Biochemist: The target is a bacterial BFN domain-containing protein: MIRSILFTLLLAGAGWSIALAEEASSKSSEPVKIADVKVRLSDHGPVVLLQAEGKAIPIFVDLTVALSIQGALNHEKLSRPLTHDLMHTILESYGGTVTQTIITLKDGTYYGALTVAVRGDTKVFDSRSSDSIALAIHFNAPIIVSRELLDSAGRTVEAPKREDL

The starting nanobody is: EVQLLESGGGEVQPGGSLRLSCAASGFTFSDSDMSWYRQAPGKQREWVSTISLDGFTYYAESVKGRFTISRDNAKNTLYLQMSSLRAEDTAVYYCAKVKGLFGDSPRPPEFYWGQGTLVTVKP

Structure prediction before any mutation:
């Protein structure tokens, strides 16, 4: 009798815990659209800043891809196409577009899930986060992170003091 | 083990030219992207130029059209040809290589740095 009551209470307690975990997981997986992308070049290495909701996620990347992202942000035409310029041209020539990228952090590495559509056929490609960001900028496509990633990796953006500029 | 040794710095008049060299050893030079950075007095070190392992070149906006980066893989040597020099180009110039990078990271990479060579453009 007593063991049956305790088992029922444990099941009810487990049910409540499962429901709370599912709600927390739903909120933590909520997509957040990045509002702005910035590139910084310093002796600490090149960094891409993904900005949303007063926070910035720093992603340290290879210098050449950081420069490609900066060029795309500035709409620069170089004398020779970089890799992402070429990929943009190739995709467009076949009626393709980038529709989004989802940025994730796994085991200390950032990944990009790049969604590409060609004449209504949609596929998702695994990429470096930086490559998918560069392509998303070329196509004016949304760059998306989870709520959890923004909360855990995002740093509060403070206005720089004028004397520091 | 990695060693980067800059040379070719000195004093020059405005509008003058200098050629910097960086002798590299302790790694496979031809497999590495190589960079120049500079640090003016009282300022943070800033990126100047990069040449990829495939020979593609990139420049900071402040030096475009005036500086030319090049490499000689047979001599394990990186170069920076500086022309039309200005007072604001006065700095210690550093040869640099990324120590290691495993994908896109939440942490900054480490660099190998040379000891630097001083360039002074007289006012």
């Amino acid at each position: 009798m007593i063991r049956s009551i305790l088992f029922t209470l444990l099941l009810a307690g487990a049910g409540w815990s499962i429901a709370l975990a599912e709600e927390a997981s739903s909120k933590s997986s909520e997509p957040v659209k990045i509002a702005d992308v910035k590139v910084r070049l310093s002796d600490h290495g090149p960094v891409v800043l993904l900005q949303a909701e007063g926070k910035a996620i720093p992603i340290f990347v290879d210098l050449t891809v950081a420069l490609s992202i900066q060029g795309a942000l500035n709409h620069e035409k170089l004398s020779r196409p970089l890799t992402h310029d070429l990929m943009h041209t190739i995709l467009e020539s076949y009626g393709g577009t980038v529709t989004q990228t989802i940025i994730t952090l796994k085991d200390g590495t950032y990944y990009g899930a790049l969604t590409v559509a060609v004449r209504g056929d949609t596929k998702v490609f695994d990429s470096r986060s930086s490559d998918s960001i560069a392509l998303a900028i070329h196509f004016n496509a949304p760059i998306i992170v989870s709520r959890e990633l923004l909360d855990s990796a995002g740093r509060t953006v403070e206005a720089p003091k004028r004397e520091d500029l | 083990e990695v060693q980067l040794l800059e040379s070719g710095g000195g004093e020059v008049q405005p509008g003058g030219s200098l050629r910097l060299s960086c002798a590299a050893s302790g790694f496979t030079f031809s497999d590495s992207d190589m960079s120049w950075y500079r640090q003016a007095p009282g300022k943070q070190r800033e990126w100047v130029s990069t040449i990829s392992l495939d020979g593609f070149t990139y420049y900071a906006e402040s030096v475009k059209g005036r500086f030319t980066i090049s490499r000689d893989n047979a001599k394990n040597t990186l170069y920076l040809q500086m022309s039309s020099l200005r007072a604001e180009d006065t700095a210690v110039y550093y040869c640099a290589k990324v120590k290691g990078l495993f994908g896109d990271s939440p942490r900054p990479p480490e660099f190998y740095w040379g000891q630097g060579t001083l360039v002074t453009v007289k006012p």

Structural biologist: Every structure and outcome here is a computed prediction, with no laboratory measurement behind it.

Biochemist: Numbering each chain sequentially, the first round makes p.Asp104Tyr and p.Arg107Leu in the binder's CDR3. What happens?

Structural biologist: The modelled interface deteriorates. Binder Asp104 hydrogen-bonds to the side chains and backbone of target Ser129 and Ser130, while Arg107 only grazes target Phe60. Tyrosine probably cannot reproduce those bonds, but the variant has no reliable placement, and the two effects cannot be separated.

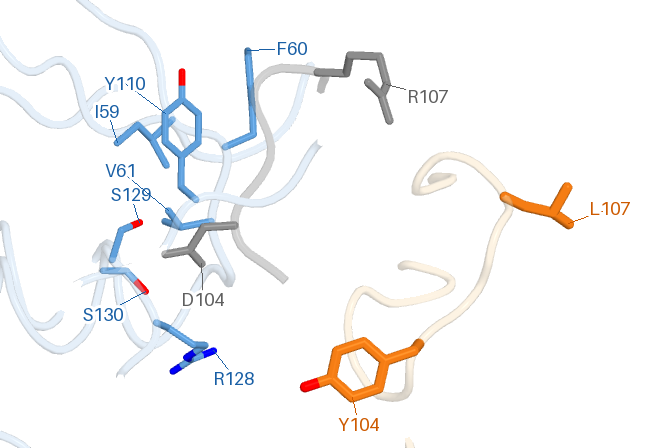
Replacements p.Asp104Tyr and p.Arg107Leu are overlaid on the earlier pose near target Phe60, Ser129 and Ser130, with old side chains gray, new ones orange and target residues blue. Throughout, dashed lines are the polar contacts of just the one model drawn; the text counts only contacts that most of the models share.

Biochemist: What about p.Phe102Thr with p.Ser105Val, also in CDR3?

Structural biologist: The modelled interface improves, and both are carried forward. Binder Phe102 brushes target Thr109, whereas threonine has no consistent partner. Binder position 105 keeps its backbone hydrogen bond to target Phe60. These contacts do not explain the gain.

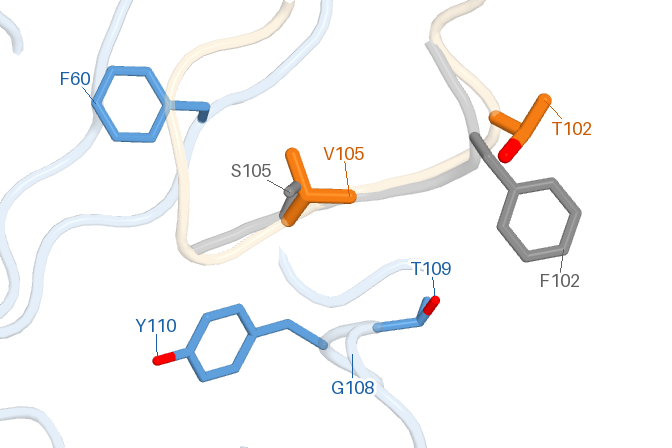
Replacements p.Phe102Thr and p.Ser105Val appear with target Phe60, Thr109 and Tyr110.

Biochemist: Next come p.Phe56Arg in CDR2 and p.Arg107Tyr in CDR3.

Structural biologist: Together they improve the modelled interface, giving the best design so far. Binder Phe56 has no stable contact, but arginine forms a salt bridge with target Glu76 and rests against Leu78. Binder Tyr107 only skims the target, and binder Asp33 gains hydrogen bonds to target Thr64. The charge pairing may help, though neither replacement is tested alone.

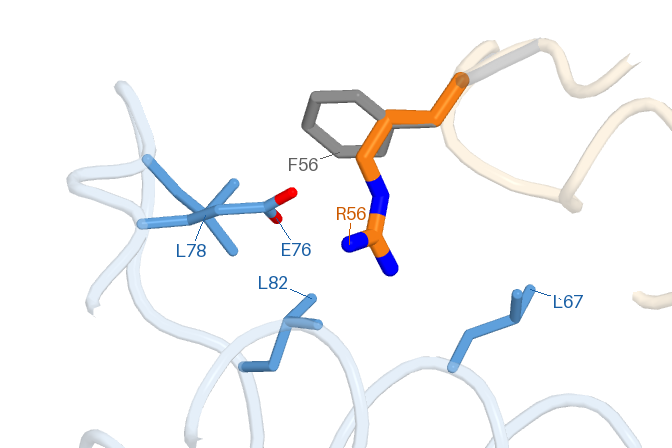
Replacement p.Phe56Arg is shown near target Glu76 and Leu78, with the old binder overlaid on the new pose.

Biochemist: How does p.Thr50Lys in CDR2 fare?

Structural biologist: It makes the modelled interface deteriorate. Threonine lightly touches target Leu41 and Leu63. Lysine presses against Leu63, but the binder shifts and its Asp33 loses contact with target Leu63 and Thr64. A long, charged side chain seems ill suited to this hydrophobic patch, and threonine stays.

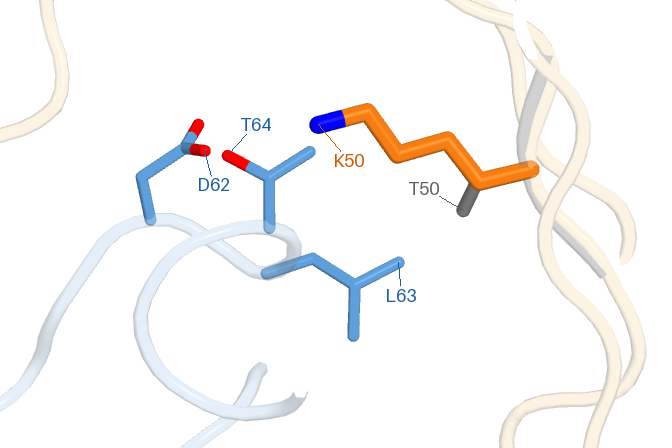
Replacement p.Thr50Lys is shown near target Leu63 and Thr64, with the old binder overlaid on the new pose.

Biochemist: And p.Pro108Leu in CDR3?

Structural biologist: The modelled interface deteriorates sharply, so proline remains. Both side chains lie against target His44 and Phe60, and although binder Pro109 loses target Gly45, the contacts hardly account for so large a drop. Proline restricts the backbone, so it may hold the loop in a shape that fits.

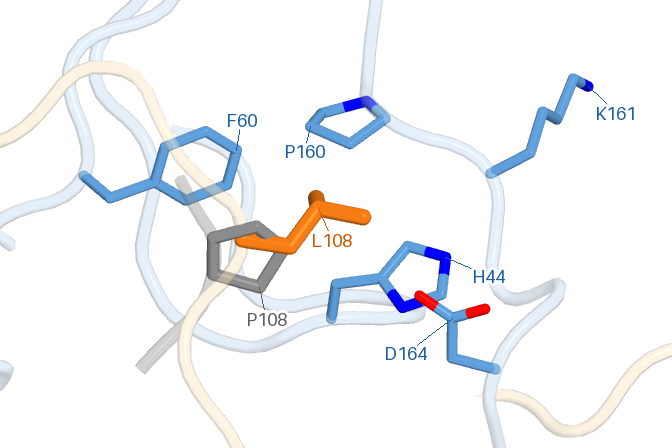
Replacement p.Pro108Leu appears beside target His44 and Phe60.

Biochemist: What does p.Gly103Tyr do in the same loop?

Structural biologist: Here the modelled interface deteriorates. Glycine just grazes target Phe60 and Thr109, while tyrosine reaches Val61 and Asp62. The binder moves, and its Asp33 loses target Leu63 and Thr64. The ring apparently fits only at the expense of contacts elsewhere, so glycine is kept.

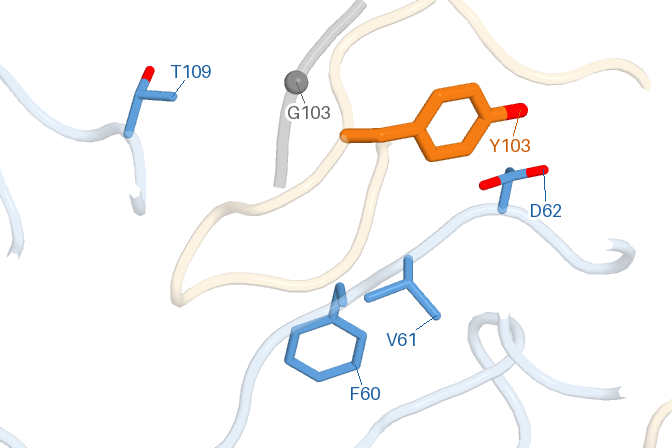
Replacement p.Gly103Tyr is drawn with target Phe60, Val61, Asp62 and Thr109.

Biochemist: The next round makes p.Asp104Phe alone.

Structural biologist: The modelled interface deteriorates greatly, and no dependable binding arrangement emerges. Aspartate nestles against target Ile59 and Val61, pairs its backbone with Tyr110, and hydrogen-bonds to the helical Ser129 and Ser130. Phenylalanine is bulkier and lacks the carboxylate, which likely removes a polar anchor. Aspartate stays.

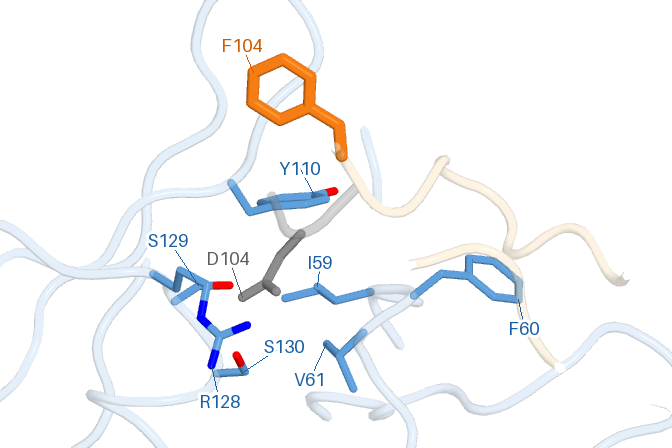
Replacement p.Asp104Phe is overlaid on the earlier pose among target Ile59, Val61, Tyr110, Ser129 and Ser130.

Biochemist: What about p.Asp33Ile in CDR1?

Structural biologist: With that, the modelled interface deteriorates, and it is dropped. Aspartate touches target Leu63 and hydrogen-bonds to Thr64. Isoleucine touches both, but its side chain cannot hydrogen-bond. Binder Trp47 also loses its backbone bond to target Asp43. The added hydrophobic contact apparently does not repay these losses.

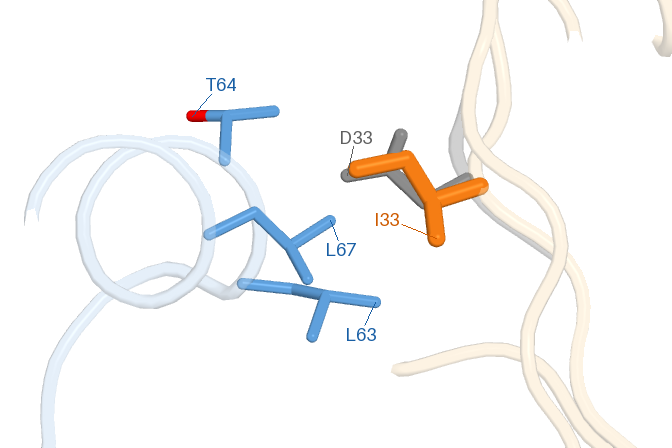
Replacement p.Asp33Ile appears with target Leu63, Thr64 and Leu67.

Biochemist: Suppose p.Arg56Phe in CDR2 accompanies p.Pro109His in CDR3.

Structural biologist: The modelled interface deteriorates, so neither is kept. Phenylalanine gives up arginine's contacts with target Glu76 and Leu78. Histidine retains target Phe60 but trades Gly45 for Val61, and the binder shifts. The lost salt bridge, the lost proline or both could be responsible.

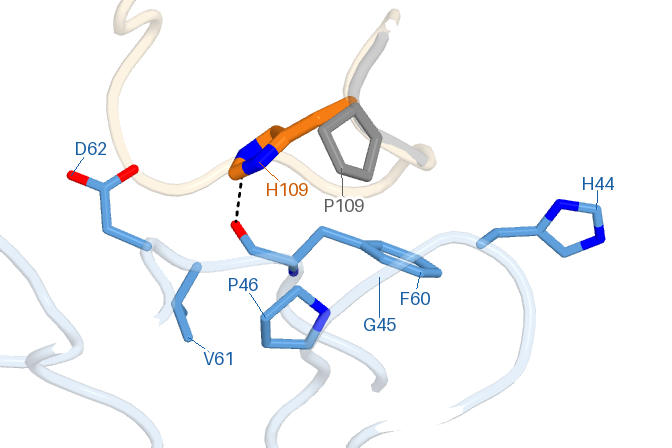
Replacement p.Pro109His is shown with target Gly45, Phe60 and Val61.

Biochemist: And p.Tyr59His in CDR2?

Structural biologist: The modelled interface is essentially unchanged. Neither side chain engages the target consistently, which probably explains the indifference. The best design so far keeps tyrosine.

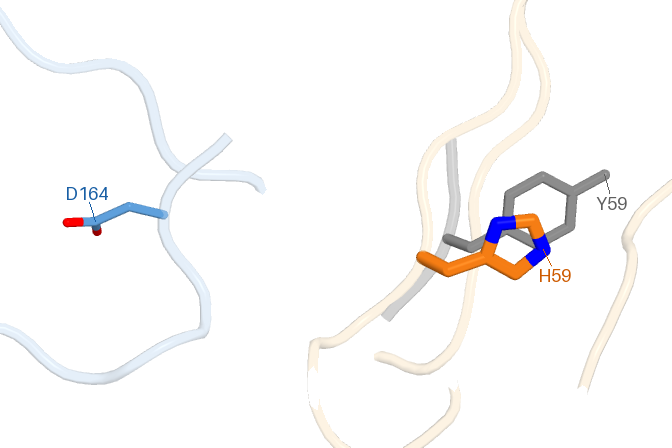
Replacement p.Tyr59His is drawn with target Asp164.

Biochemist: What follows from p.Phe111Leu in CDR3?

Structural biologist: The modelled interface deteriorates, and phenylalanine stays. Its ring covers target His44 and Gly45, whereas leucine reaches only His44. Binder Arg45 and Trp113 gain contact with target Asp43, but binder Asp33 and Trp47 lose hydrogen bonds. A broad, flat side chain seems to suit this target loop better.

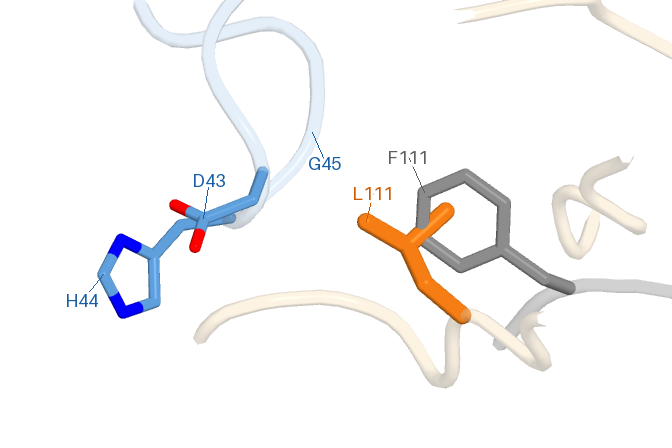
Replacement p.Phe111Leu appears beside target Asp43, His44 and Gly45.

Biochemist: How about p.Val105Ser, which restores the starting CDR3 residue?

Structural biologist: The modelled interface improves, and serine is carried forward. Both residues make the same backbone bond to target Phe60. Binder Pro106 regains target Leu105, while binder Asp33 loses its bonds to target Thr64 and binder Arg56 loosens from target Leu78. That leaves no clear explanation, though it suggests the second round's gain comes despite valine.

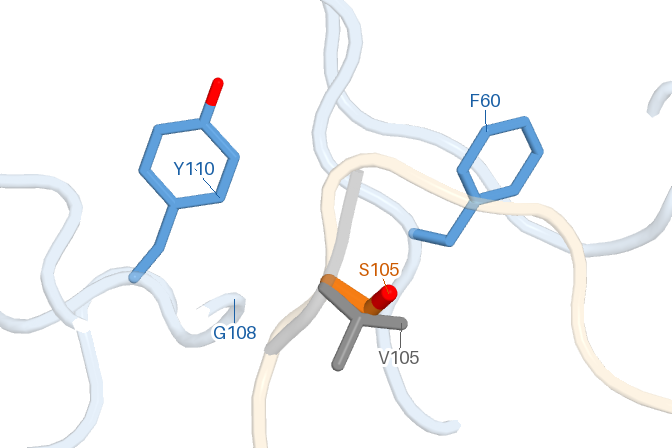
Replacement p.Val105Ser is shown with target Phe60, Gly108 and Tyr110.

Biochemist: Then p.Ser105Arg with p.Pro108Thr, both in CDR3?

Structural biologist: The modelled interface deteriorates severely, and both are discarded. Beforehand, serine bonds to the backbone of target Phe60, and proline sits against target His44 and Phe60. Afterwards the binder cannot be placed reliably. Losing proline may again disturb the loop, but the bulky arginine could also contribute.

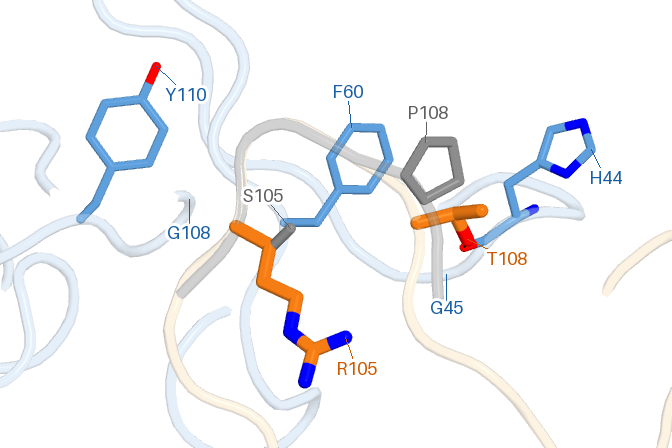
Replacements p.Ser105Arg and p.Pro108Thr appear with target His44, Phe60 and Tyr110.

Biochemist: What of p.Arg56Trp in CDR2 with p.Asp104Tyr in CDR3?

Structural biologist: The modelled interface deteriorates by a wide margin, leaving no trustworthy pose, and neither is adopted. By now binder Arg56 only brushes the target, around Glu76 and Leu78, while Asp104 still bonds to target Ser129 and Ser130. Losing aspartate is the likelier cause, given p.Asp104Phe, but tryptophan's part is unresolved.

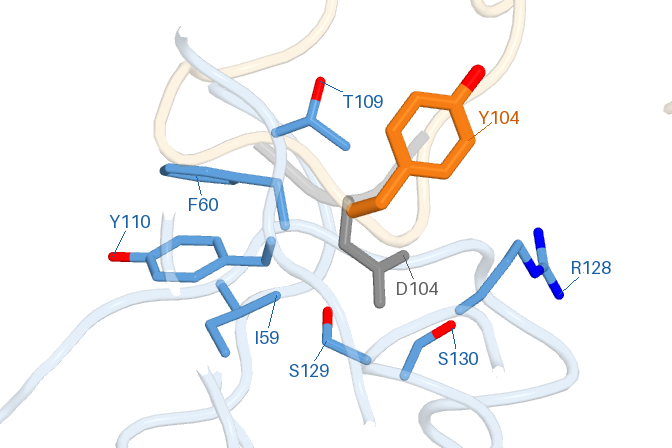
Replacement p.Asp104Tyr is drawn with target Ile59, Tyr110, Ser129 and Ser130.

Biochemist: And p.Pro106Arg in CDR3?

Structural biologist: This improves the modelled interface and is kept. Arginine preserves proline's contacts with target Leu105 and Tyr110, and adds packing and a backbone hydrogen bond with target Gly108. Unlike proline, it has a backbone NH to donate, so the benefit may owe more to backbone than to charge. Binder Thr102 also settles against target Phe60 and Val61 and bonds to Asp62, while a few other packing contacts lapse.

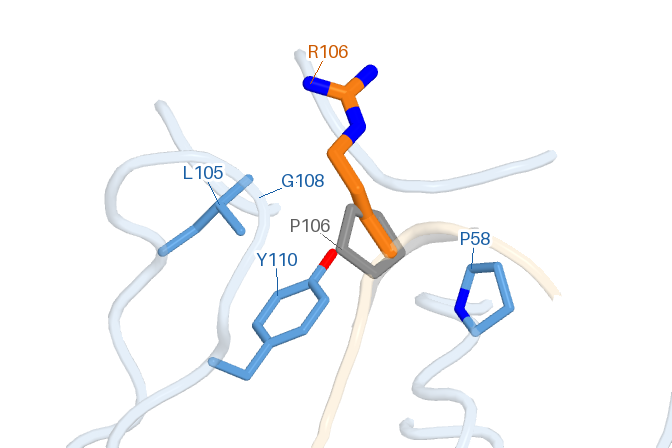
Replacement p.Pro106Arg appears with target Leu105, Gly108 and Tyr110.

Biochemist: Which design is best overall?

Structural biologist: The one carrying p.Phe56Arg, p.Phe102Thr, p.Pro106Arg and p.Arg107Tyr. Its interface is confidently predicted and ranks far above the start: EVQLLESGGGEVQPGGSLRLSCAASGFTFSDSDMSWYRQAPGKQREWVSTISLDGRTYYAESVKGRFTISRDNAKNTLYLQMSSLRAEDTAVYYCAKVKGLTGDSRYPPEFYWGQGTLVTVKP

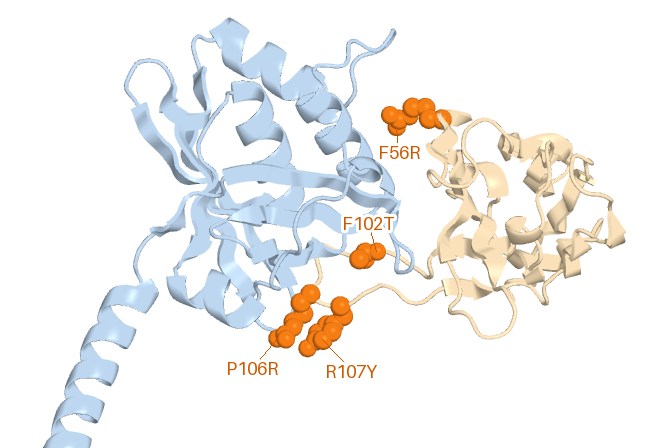
The whole final complex shows the target in pale blue and the binder in pale orange, with side chains that differ from the start as orange spheres.

Biochemist: So what does this target want from a binder?

Structural biologist: The predictions favor a CDR3 that pairs its backbone with target Phe60, Gly108 and Tyr110, anchored by binder Asp104 at target Ser129 and Ser130. Within that binder loop, they favor small residues in Gly103 and Ser105, arginine over proline at 106, a rigid Pro108 against target His44 and Phe60, and an aromatic Phe111 beside target His44. Binder Arg56, Thr102, Tyr107 and Pro109 belong to the favored combination, though their individual worth is untested.

Outside CDR3, binder Trp47 and Tyr58 cover target Leu41, and the predictions prefer aspartate to isoleucine at binder position 33. They argue against lysine at binder position 50, beside the target's leucines, and against bulk at 103. Most strongly, they disfavor replacing the binder's Asp104 with an aromatic residue or giving up its Pro108.